Mutational analysis of a nanobody against nucleoside diphosphate kinase

The target is nucleoside diphosphate kinase from Hyphomicrobiales: MSTERTFAMIKPDATRRHLVGQILEMAGAAGLHVRAMKRLRLDDQDASLMYAEHEGKPWLPEQIAYMTSGAVVAIVFEGQDAITRWRSLMGPTDHTKAPAGTIRNKFAISYRENSVHGSDSPEAAKREIPLFFASSEIA

The starting nanobody, numbered sequentially rather than by an antibody scheme, is: QVQLQESGGGLVQPGGSLRLSCAASGFVSGILIWRWYRQAPGEEREFVAFIYASDGSTNYADSVKGRFTISRDNGKNTLYLQMNSLKPEDTAVYFCVAYRSVLNRSWGQGTQVTVSS

Modelled complex:
């Protein structure tokens, strides 16, 4: 039975180009089912929670500026091997190396403006999901 | 709501040590992340350290790494910042912050730390 959840996010470059629907369609076709979703605008402190392990890095202020530059859509997906499945659908961070059929091959603009985020491990999902969703918000 | 109260600030000589405390009260269950920030006069608020409540993992700003230690008292809902080898550049008001989620955080009122000869 499918029992794994992952945290996902649609980033500002994708939201401002109105790509949310297309990205959700790709996820559904890959067997990932939405269990929670919210559109929000992050401030610097909330965006920095996603990059806590990178505090102090010289590139971090630019990343936070990007993540706060527009709306994001936070999502909980559920499905078999959802963490691996979502990350495979995303493609690698360097979109020029992303396989055809991945989100980043289709939509990413650059290494930084790469459209989507996904938890990279079960531990990351356990930390990220409750940051964005109360358990009662996950159906 | 979570109420946070910092204490332990004061005047100290360069090279000295202080231990800051942040006591949480009110609805303290469900706090996921604790942070320390600091703010010097006329400057933007600066990240100092954080700790995950779930597994105790920590991270620090490069400017304080190796000198400051963030920790929690598991039974008391108290956050600590042990500050060693203090420098004049550490002079600031220090704030603790507790996060129950994005868009759901509480700040303390701050405690002054002054490092001068």
């Amino acid at each position: 039975m499918s029992t794994e959840r992952t945290f996902a996010m649609i980033k500002p470059d994708a939201t401002r180009r109105h790509l949310v629907g297309q990205i959700l369609e790709m996820a559904g076709a890959a067997g990932l089912h939405v269990r929670a979703m919210k559109r929000l605008r992050l401030d610097d402190q909330d965006a920095s929670l996603m990059y806590a392990e990178h505090e102090g890095k010289p590139w971090l202020p630019e990343q936070i500026a990007y993540m706060t530059s527009g709306a994001v859509v936070a999502i909980v997906f559920e499905g078999q091997d959802a963490i691996t499945r979502w990350r495979s659908l995303m493609g690698p961070t360097d979109h020029t190396k992303a396989p055809a059929g991945t989100i980043r091959n289709k939509f990413a603009i650059s290494y930084r403006e790469n459209s989507v985020h996904g938890s990279d491990s079960p531990e990351a999902a356990k930390r990220e999901i409750p940051l964005f969703f109360a358990s009662s918000e996950i159906a | 709501q979570v109420q946070l109260q910092e204490s332990g600030g004061g005047l100290v000589q360069p090279g000295g040590s202080l231990r800051l405390s942040c006591a949480a009260s009110g609805f303290v269950s469900g706090i996921l992340i604790w942070r320390w920030y600091r703010q010097a006069p006329g400057e933007e608020r600066e990240f100092v350290a954080f700790i995950y409540a779930s597994d105790g993992s920590t991270n620090y700003a490069d400017s304080v790494k190796g000198r400051f230690t963030i920790s929690r008292d598991n039974g008391k809902n108290t956050l600590y910042l042990q500050m060693n080898s203090l420098k004049p550049e550490d002079t600031a008001v220090y704030f603790c912050v507790a996060y129950r989620s994005v868009l759901n955080r509480s700040w303390g009122q701050g405690t002054q730390v002054t490092v001068s000869s």

All structures and binding outcomes described here are computational predictions, and none has been measured experimentally.

The first design combines F50K and D55Q in CDR2, and the net result is far poorer predicted binding. In the starting nanobody, Phe50 rests against target Ala52 and Asp55 forms a salt bridge with target Arg127. The mutant cannot be placed reliably on the target. Losing the aromatic contact or the charge pair could be responsible, but the two effects cannot be separated. The starting nanobody remains the current lead.

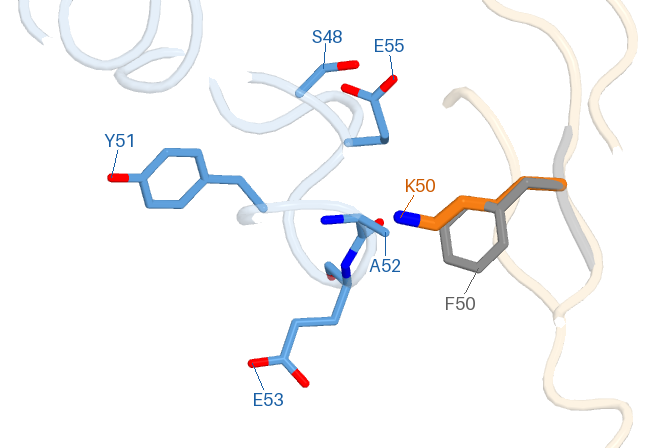
F50K is overlaid on the earlier pose near target Ala52, Glu53 and Glu55, with the old side chain in gray, the new one in orange and target residues in blue. Only one of the repeated predictions is pictured each time, with dashes for its possible hydrogen bonds; a bond that most other predictions lack is treated as absent in the text.

With S57A in CDR2 and V102W in CDR3, the nanobody is predicted to bind more loosely. Its Ser57 had hydrogen bonded to target Arg127, while its Val102 lay against target Asp46, Leu131 and Phe132 and shared a backbone hydrogen bond with Leu131. No dependable pose emerges for the mutant. Alanine lacks the hydroxyl and tryptophan may be too large for the valine's site, so either could contribute. Neither is kept.

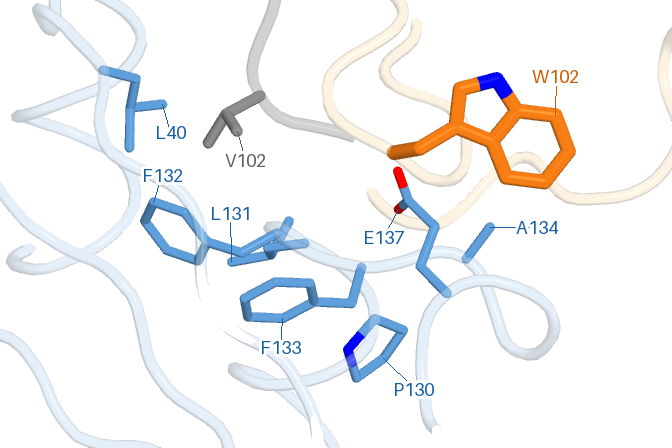
V102W is overlaid on the earlier pose beside target Leu40, Leu131 and Phe132.

The likely effect of R100A in CDR3 is that predicted binding becomes neither stronger nor weaker. Arginine and alanine alike only graze target Pro130, which suggests that this side chain contributes little to the interface. The current lead retains Arg100.

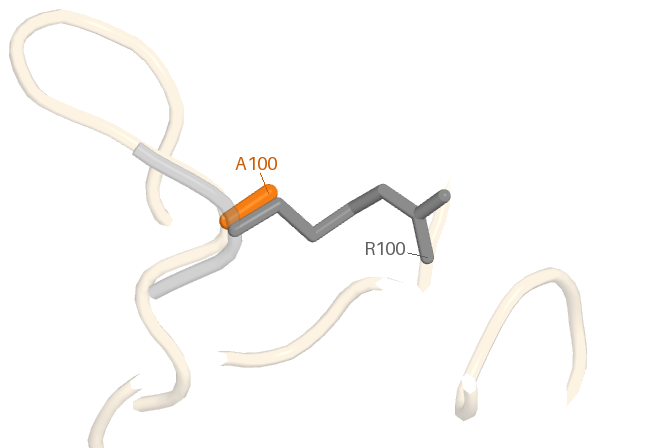
R100A is shown with no target residue near enough to be drawn.

S101M, also in CDR3, makes modelled binding essentially no different. Binder Ser101 contacts target Leu131, and methionine extends that contact to target Phe132 and Phe133. The added hydrophobic contact brings no evident benefit, and serine stays.

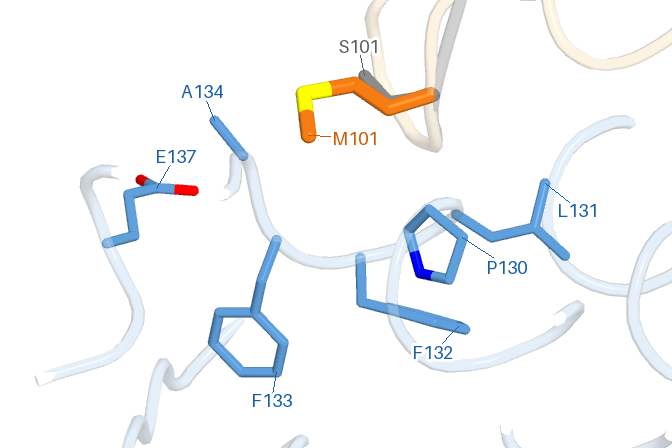
S101M is shown with target Leu131, Phe132 and Phe133.

The predicted consequence of L103F in CDR3 is greatly weakened binding. Binder Leu103 leans on target Leu40 while its backbone hydrogen bonds to target Asp46, whereas the phenylalanine design has no well-defined binding mode. A rigid ring may fit poorly where the smaller aliphatic chain sat, and the mutation is discarded.

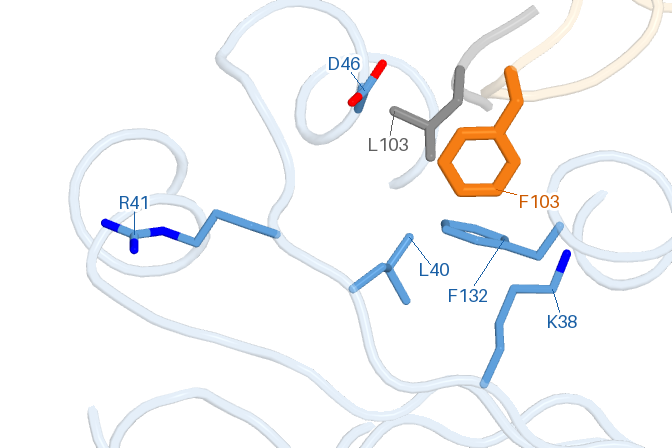
L103F is shown among target Leu40, Arg41 and Asp46.

Together, Y52G and D55Y in CDR2 amount to much poorer computed binding. Both original residues engage target Arg127, binder Tyr52 by packing and binder Asp55 through a salt bridge. The mutant's placement is uncertain, but a tyrosine at position 55 apparently cannot make up for the ring and the charge that are removed. The current lead is unchanged.

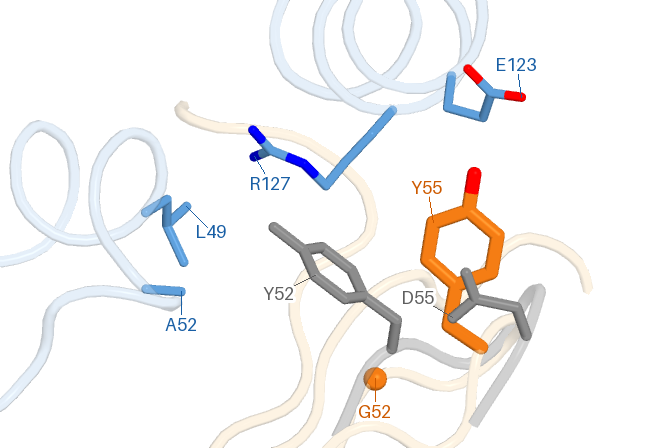
Y52G and D55Y are shown near target Ala52, Glu123 and Arg127.

With L103K, the nanobody is expected to bind the target more tightly. Lysine gives up the leucine's contact with target Leu40 but preserves the backbone hydrogen bond to target Asp46. It also lies along that aspartate, forms a salt bridge with it and hydrogen bonds to the backbone of target Arg41. A flexible chain ending in a positive charge seems to suit this acidic site better than a hydrophobic one. This design becomes the current lead.

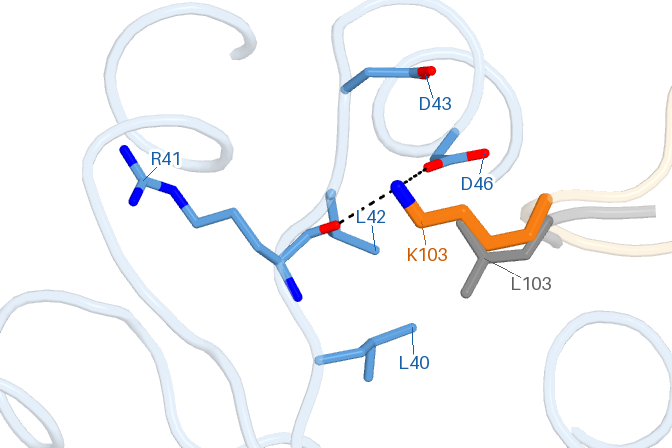
L103K is shown with target Leu40, Arg41, Asp43 and Asp46.

The expected effect of adding F50R and Y52R is stronger binding. Binder Phe50 had rested against target Ala52 and Glu53; Arg50 instead hydrogen bonds to the backbone of target Ala52 and forms a salt bridge with target Glu55. Binder Arg52 keeps the tyrosine's contact with target Arg127 and adds a salt bridge to target Glu53. Elsewhere, binder Asn59 gains a hydrogen bond to target Glu55, and binder Tyr99 settles against target Gln45. Pairing with the glutamates plausibly outweighs the cost of placing a positive charge near target Arg127. Both mutations join L103K in the current lead.

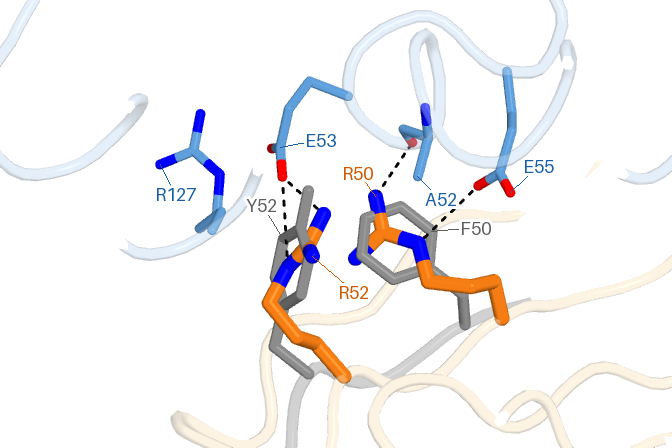
F50R and Y52R are shown with target Ala52, Glu53, Glu55 and Arg127.

K103H makes predicted binding far weaker. Histidine retains the hydrogen bonds with target Arg41 and Asp46 and touches target Leu40, but the salt bridge to Asp46 disappears, as do the contacts just gained by binder Asn59 and Tyr99. A shorter, mostly neutral ring is probably a poor substitute for the lysine, which stays.

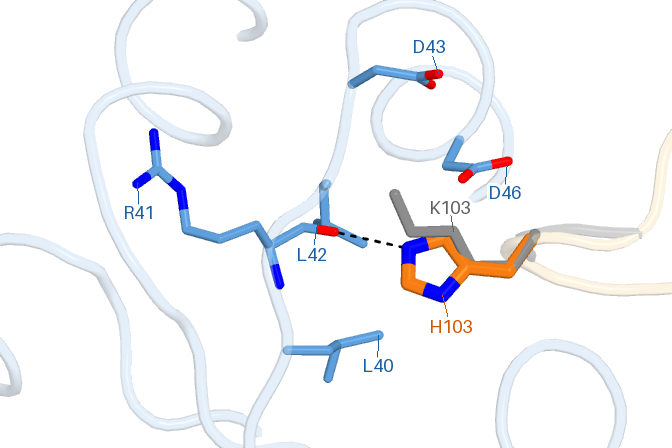
K103H is shown beside target Leu40, Arg41 and Asp46.

The computed consequence of K103E is sharply weakened binding. Of the lysine's contacts, only the hydrogen bond from the binder backbone to target Asp46 survives, and binder Tyr99 no longer lies against target Gln45. A carboxylate is presumably repelled by target Asp43 and Asp46, and the mutation is dropped.

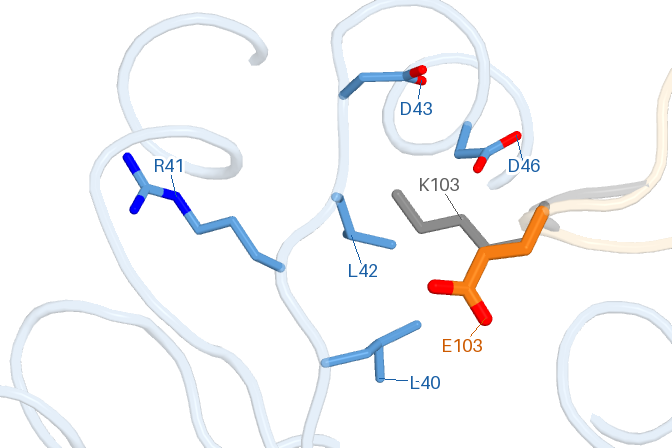
K103E is shown near target Arg41, Asp43 and Asp46.

For R50H, the overall prediction is poorer binding. Histidine sits against target Ala52 but lacks the arginine's hydrogen bond to that backbone and its salt bridge with target Glu55. Nearby hydrogen bonds rearrange: binder Asn59 trades one with target Glu55 for one with the target Ala52 backbone, and target Gln45 loses one with binder Tyr37 while gaining one with binder Arg105. This single mutation suggests that the reach and charge of Arg50 matter in their own right, and the current lead keeps it.

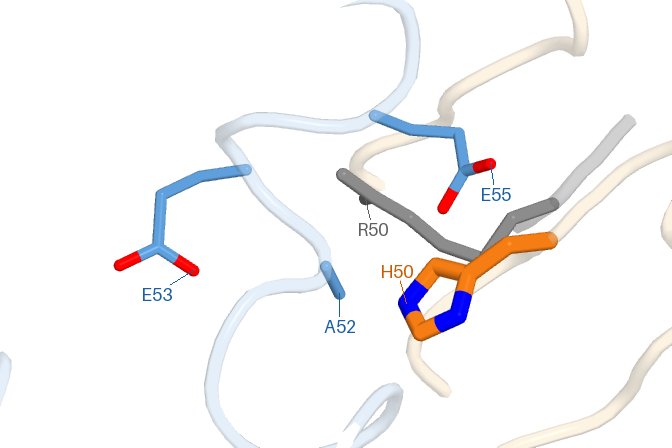
R50H is shown with target Ala52, Glu53 and Glu55.

Carrying K103Q, the nanobody is modelled as binding more loosely than the current lead. Glutamine maintains the hydrogen bonds with target Arg41 and Asp46 and meets target Leu40, but cannot form the salt bridge. Packing is also lost between binder Arg35 and target Ser48, and between binder Tyr99 and target Gln45. The penalty is smaller than for histidine or glutamate, consistent with a site that prefers a positive charge and tolerates a flexible neutral chain better than a ring or an acid. Lysine is retained.

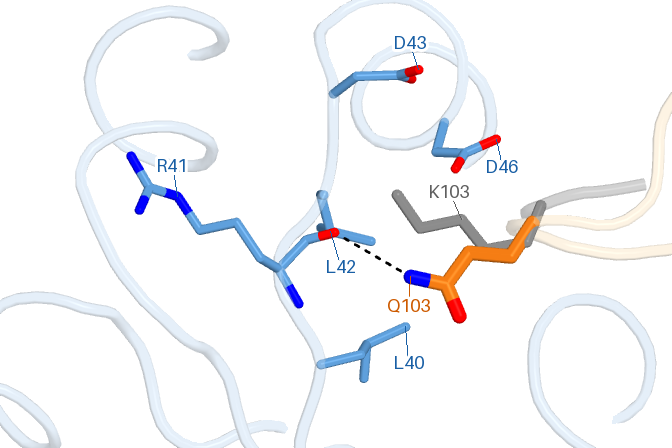
K103Q is shown alongside target Leu40, Arg41 and Asp46.

The likely effect of Y99F in CDR3 is that modelled binding becomes much weaker. Binder Tyr99 lies against target Gln45 and Leu49 and hydrogen bonds to the glutamine, whereas phenylalanine keeps only the leucine contact. Since the residues differ by a single hydroxyl, that group appears to secure the ring against target Gln45. The mutation is not adopted.

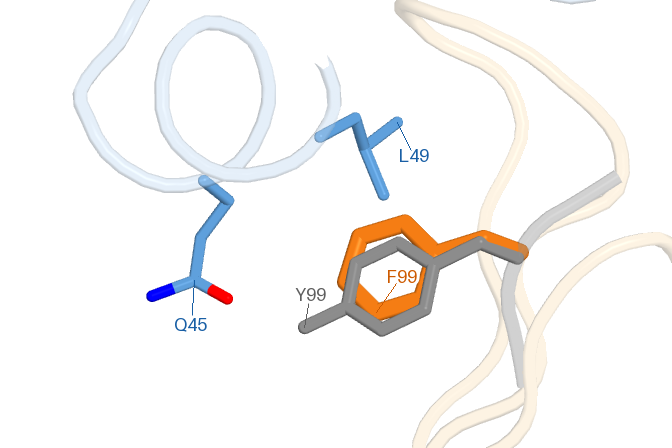
Y99F is shown with target Gln45 and Leu49.

Combining R52Q with Y99T makes predicted binding far weaker. Binder Gln52 has no persistent partner, where arginine engaged target Glu53 and Arg127, and binder Thr99 touches target Leu49 but no longer Gln45. In addition, binder Arg35 loses its hydrogen bonds to target Ser48, and binder Leu32 parts from target Leu131. Both replacements may be too short to reach the former polar partners, although their shares of the loss are unknown. Neither is carried forward.

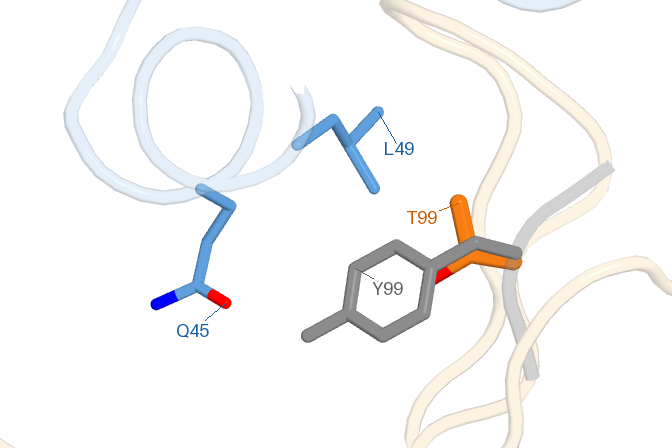
Y99T is shown with target Gln45 and Leu49.

The predicted consequence of S101G is strengthened binding. In the current lead, Ser101 only brushes target Leu49, Pro130 and Leu131, and glycine makes similarly marginal contact with the two leucines. The contacts therefore do not explain the gain, though glycine might let CDR3 adopt a less strained backbone conformation. This design becomes the current lead.

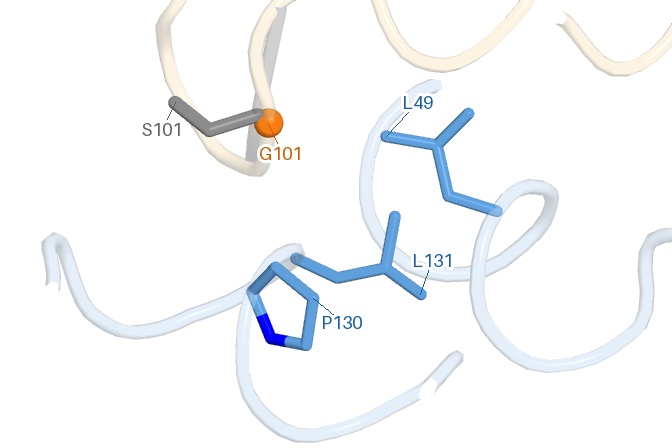
S101G is shown near target Leu49, Pro130 and Leu131.

For R105S in CDR3, the net result is much poorer computed binding. Binder Arg105 forms salt bridges with target Asp43 and Asp46 and lies across target Gln45, while serine makes no lasting contact. The binder's Arg35, Arg50 and Arg52 also lose packing against target Ser48, Glu55 and Arg127, respectively. Arg105 thus appears to steady the wider interface, and it is retained.

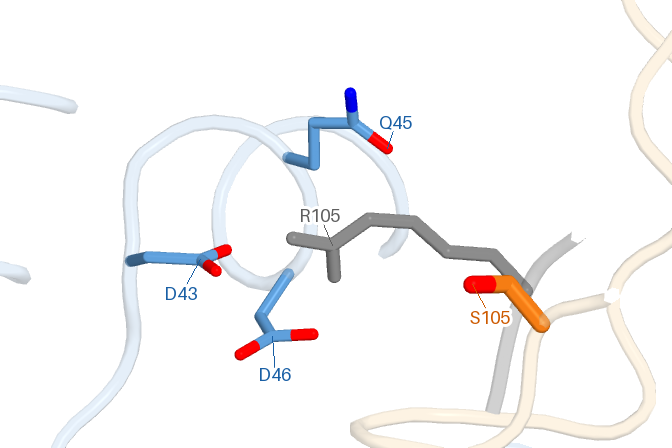
R105S is shown with target Asp43, Gln45 and Asp46.

With L32H in CDR1, the nanobody is predicted to hold the target more loosely. Binder Leu32 covers target Pro130 and Leu131, but histidine contacts only the latter, and binder Arg50 loses its packing against target Ala52. A polar ring is probably a poorer match for this nonpolar patch, and leucine stays.

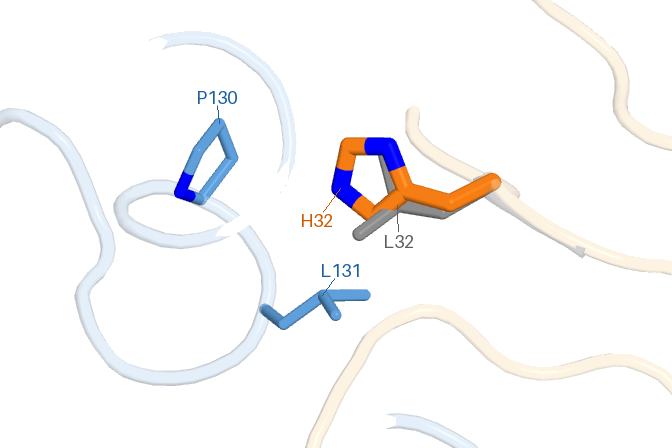
L32H is shown beside target Pro130 and Leu131.

The best design overall carries F50R, Y52R, S101G and L103K. It has a confidently modelled interface and is predicted to bind far better than the starting nanobody.

Its sequence is: QVQLQESGGGLVQPGGSLRLSCAASGFVSGILIWRWYRQAPGEEREFVARIRASDGSTNYADSVKGRFTISRDNGKNTLYLQMNSLKPEDTAVYFCVAYRGVKNRSWGQGTQVTVSS

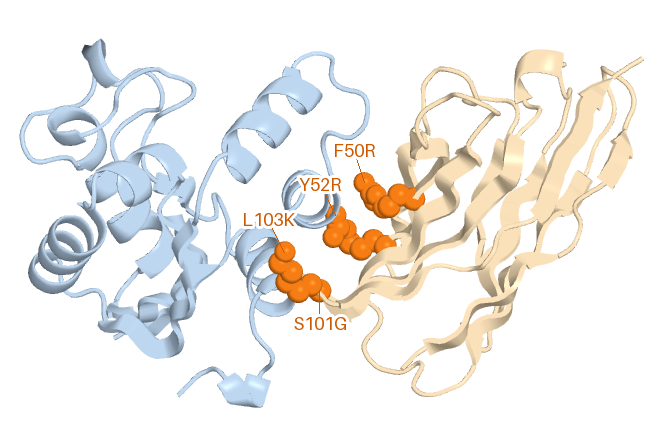
The whole final complex is shown with the target in pale blue, the binder in pale orange and the side chains that differ from the start as orange spheres.

Against this target, the predictions favor long, positively charged side chains facing two acidic patches. Binder Lys103 and Arg105 engage the patch formed by target Asp43 and Asp46, while binder Arg50 and Arg52, introduced together, pair with target Glu55 and Glu53. Added positive charge is no guarantee, however, as F50K with D55Q shows. Between the patches, binder position 99 is best served by tyrosine, whose hydroxyl can hydrogen bond to target Gln45. That glutamine also contacts binder Tyr37 and Trp107, while binder Arg35 holds target Ser48 and joins binder Phe47 and Asn59 around target Glu55, although these supporting positions were not varied.

On the nonpolar surface from target Pro130 to Phe132, the predictions favor keeping the binder's aliphatic Leu32 and Val102, the latter tested only in a double mutation. Glycine is preferred at binder position 101, and position 100 appears indifferent to losing its arginine. The predictions argue against a ring or an acid at binder position 103, shorter neutral replacements for the interface arginines and lysine, loss of the Tyr99 hydroxyl, and histidine in place of Leu32.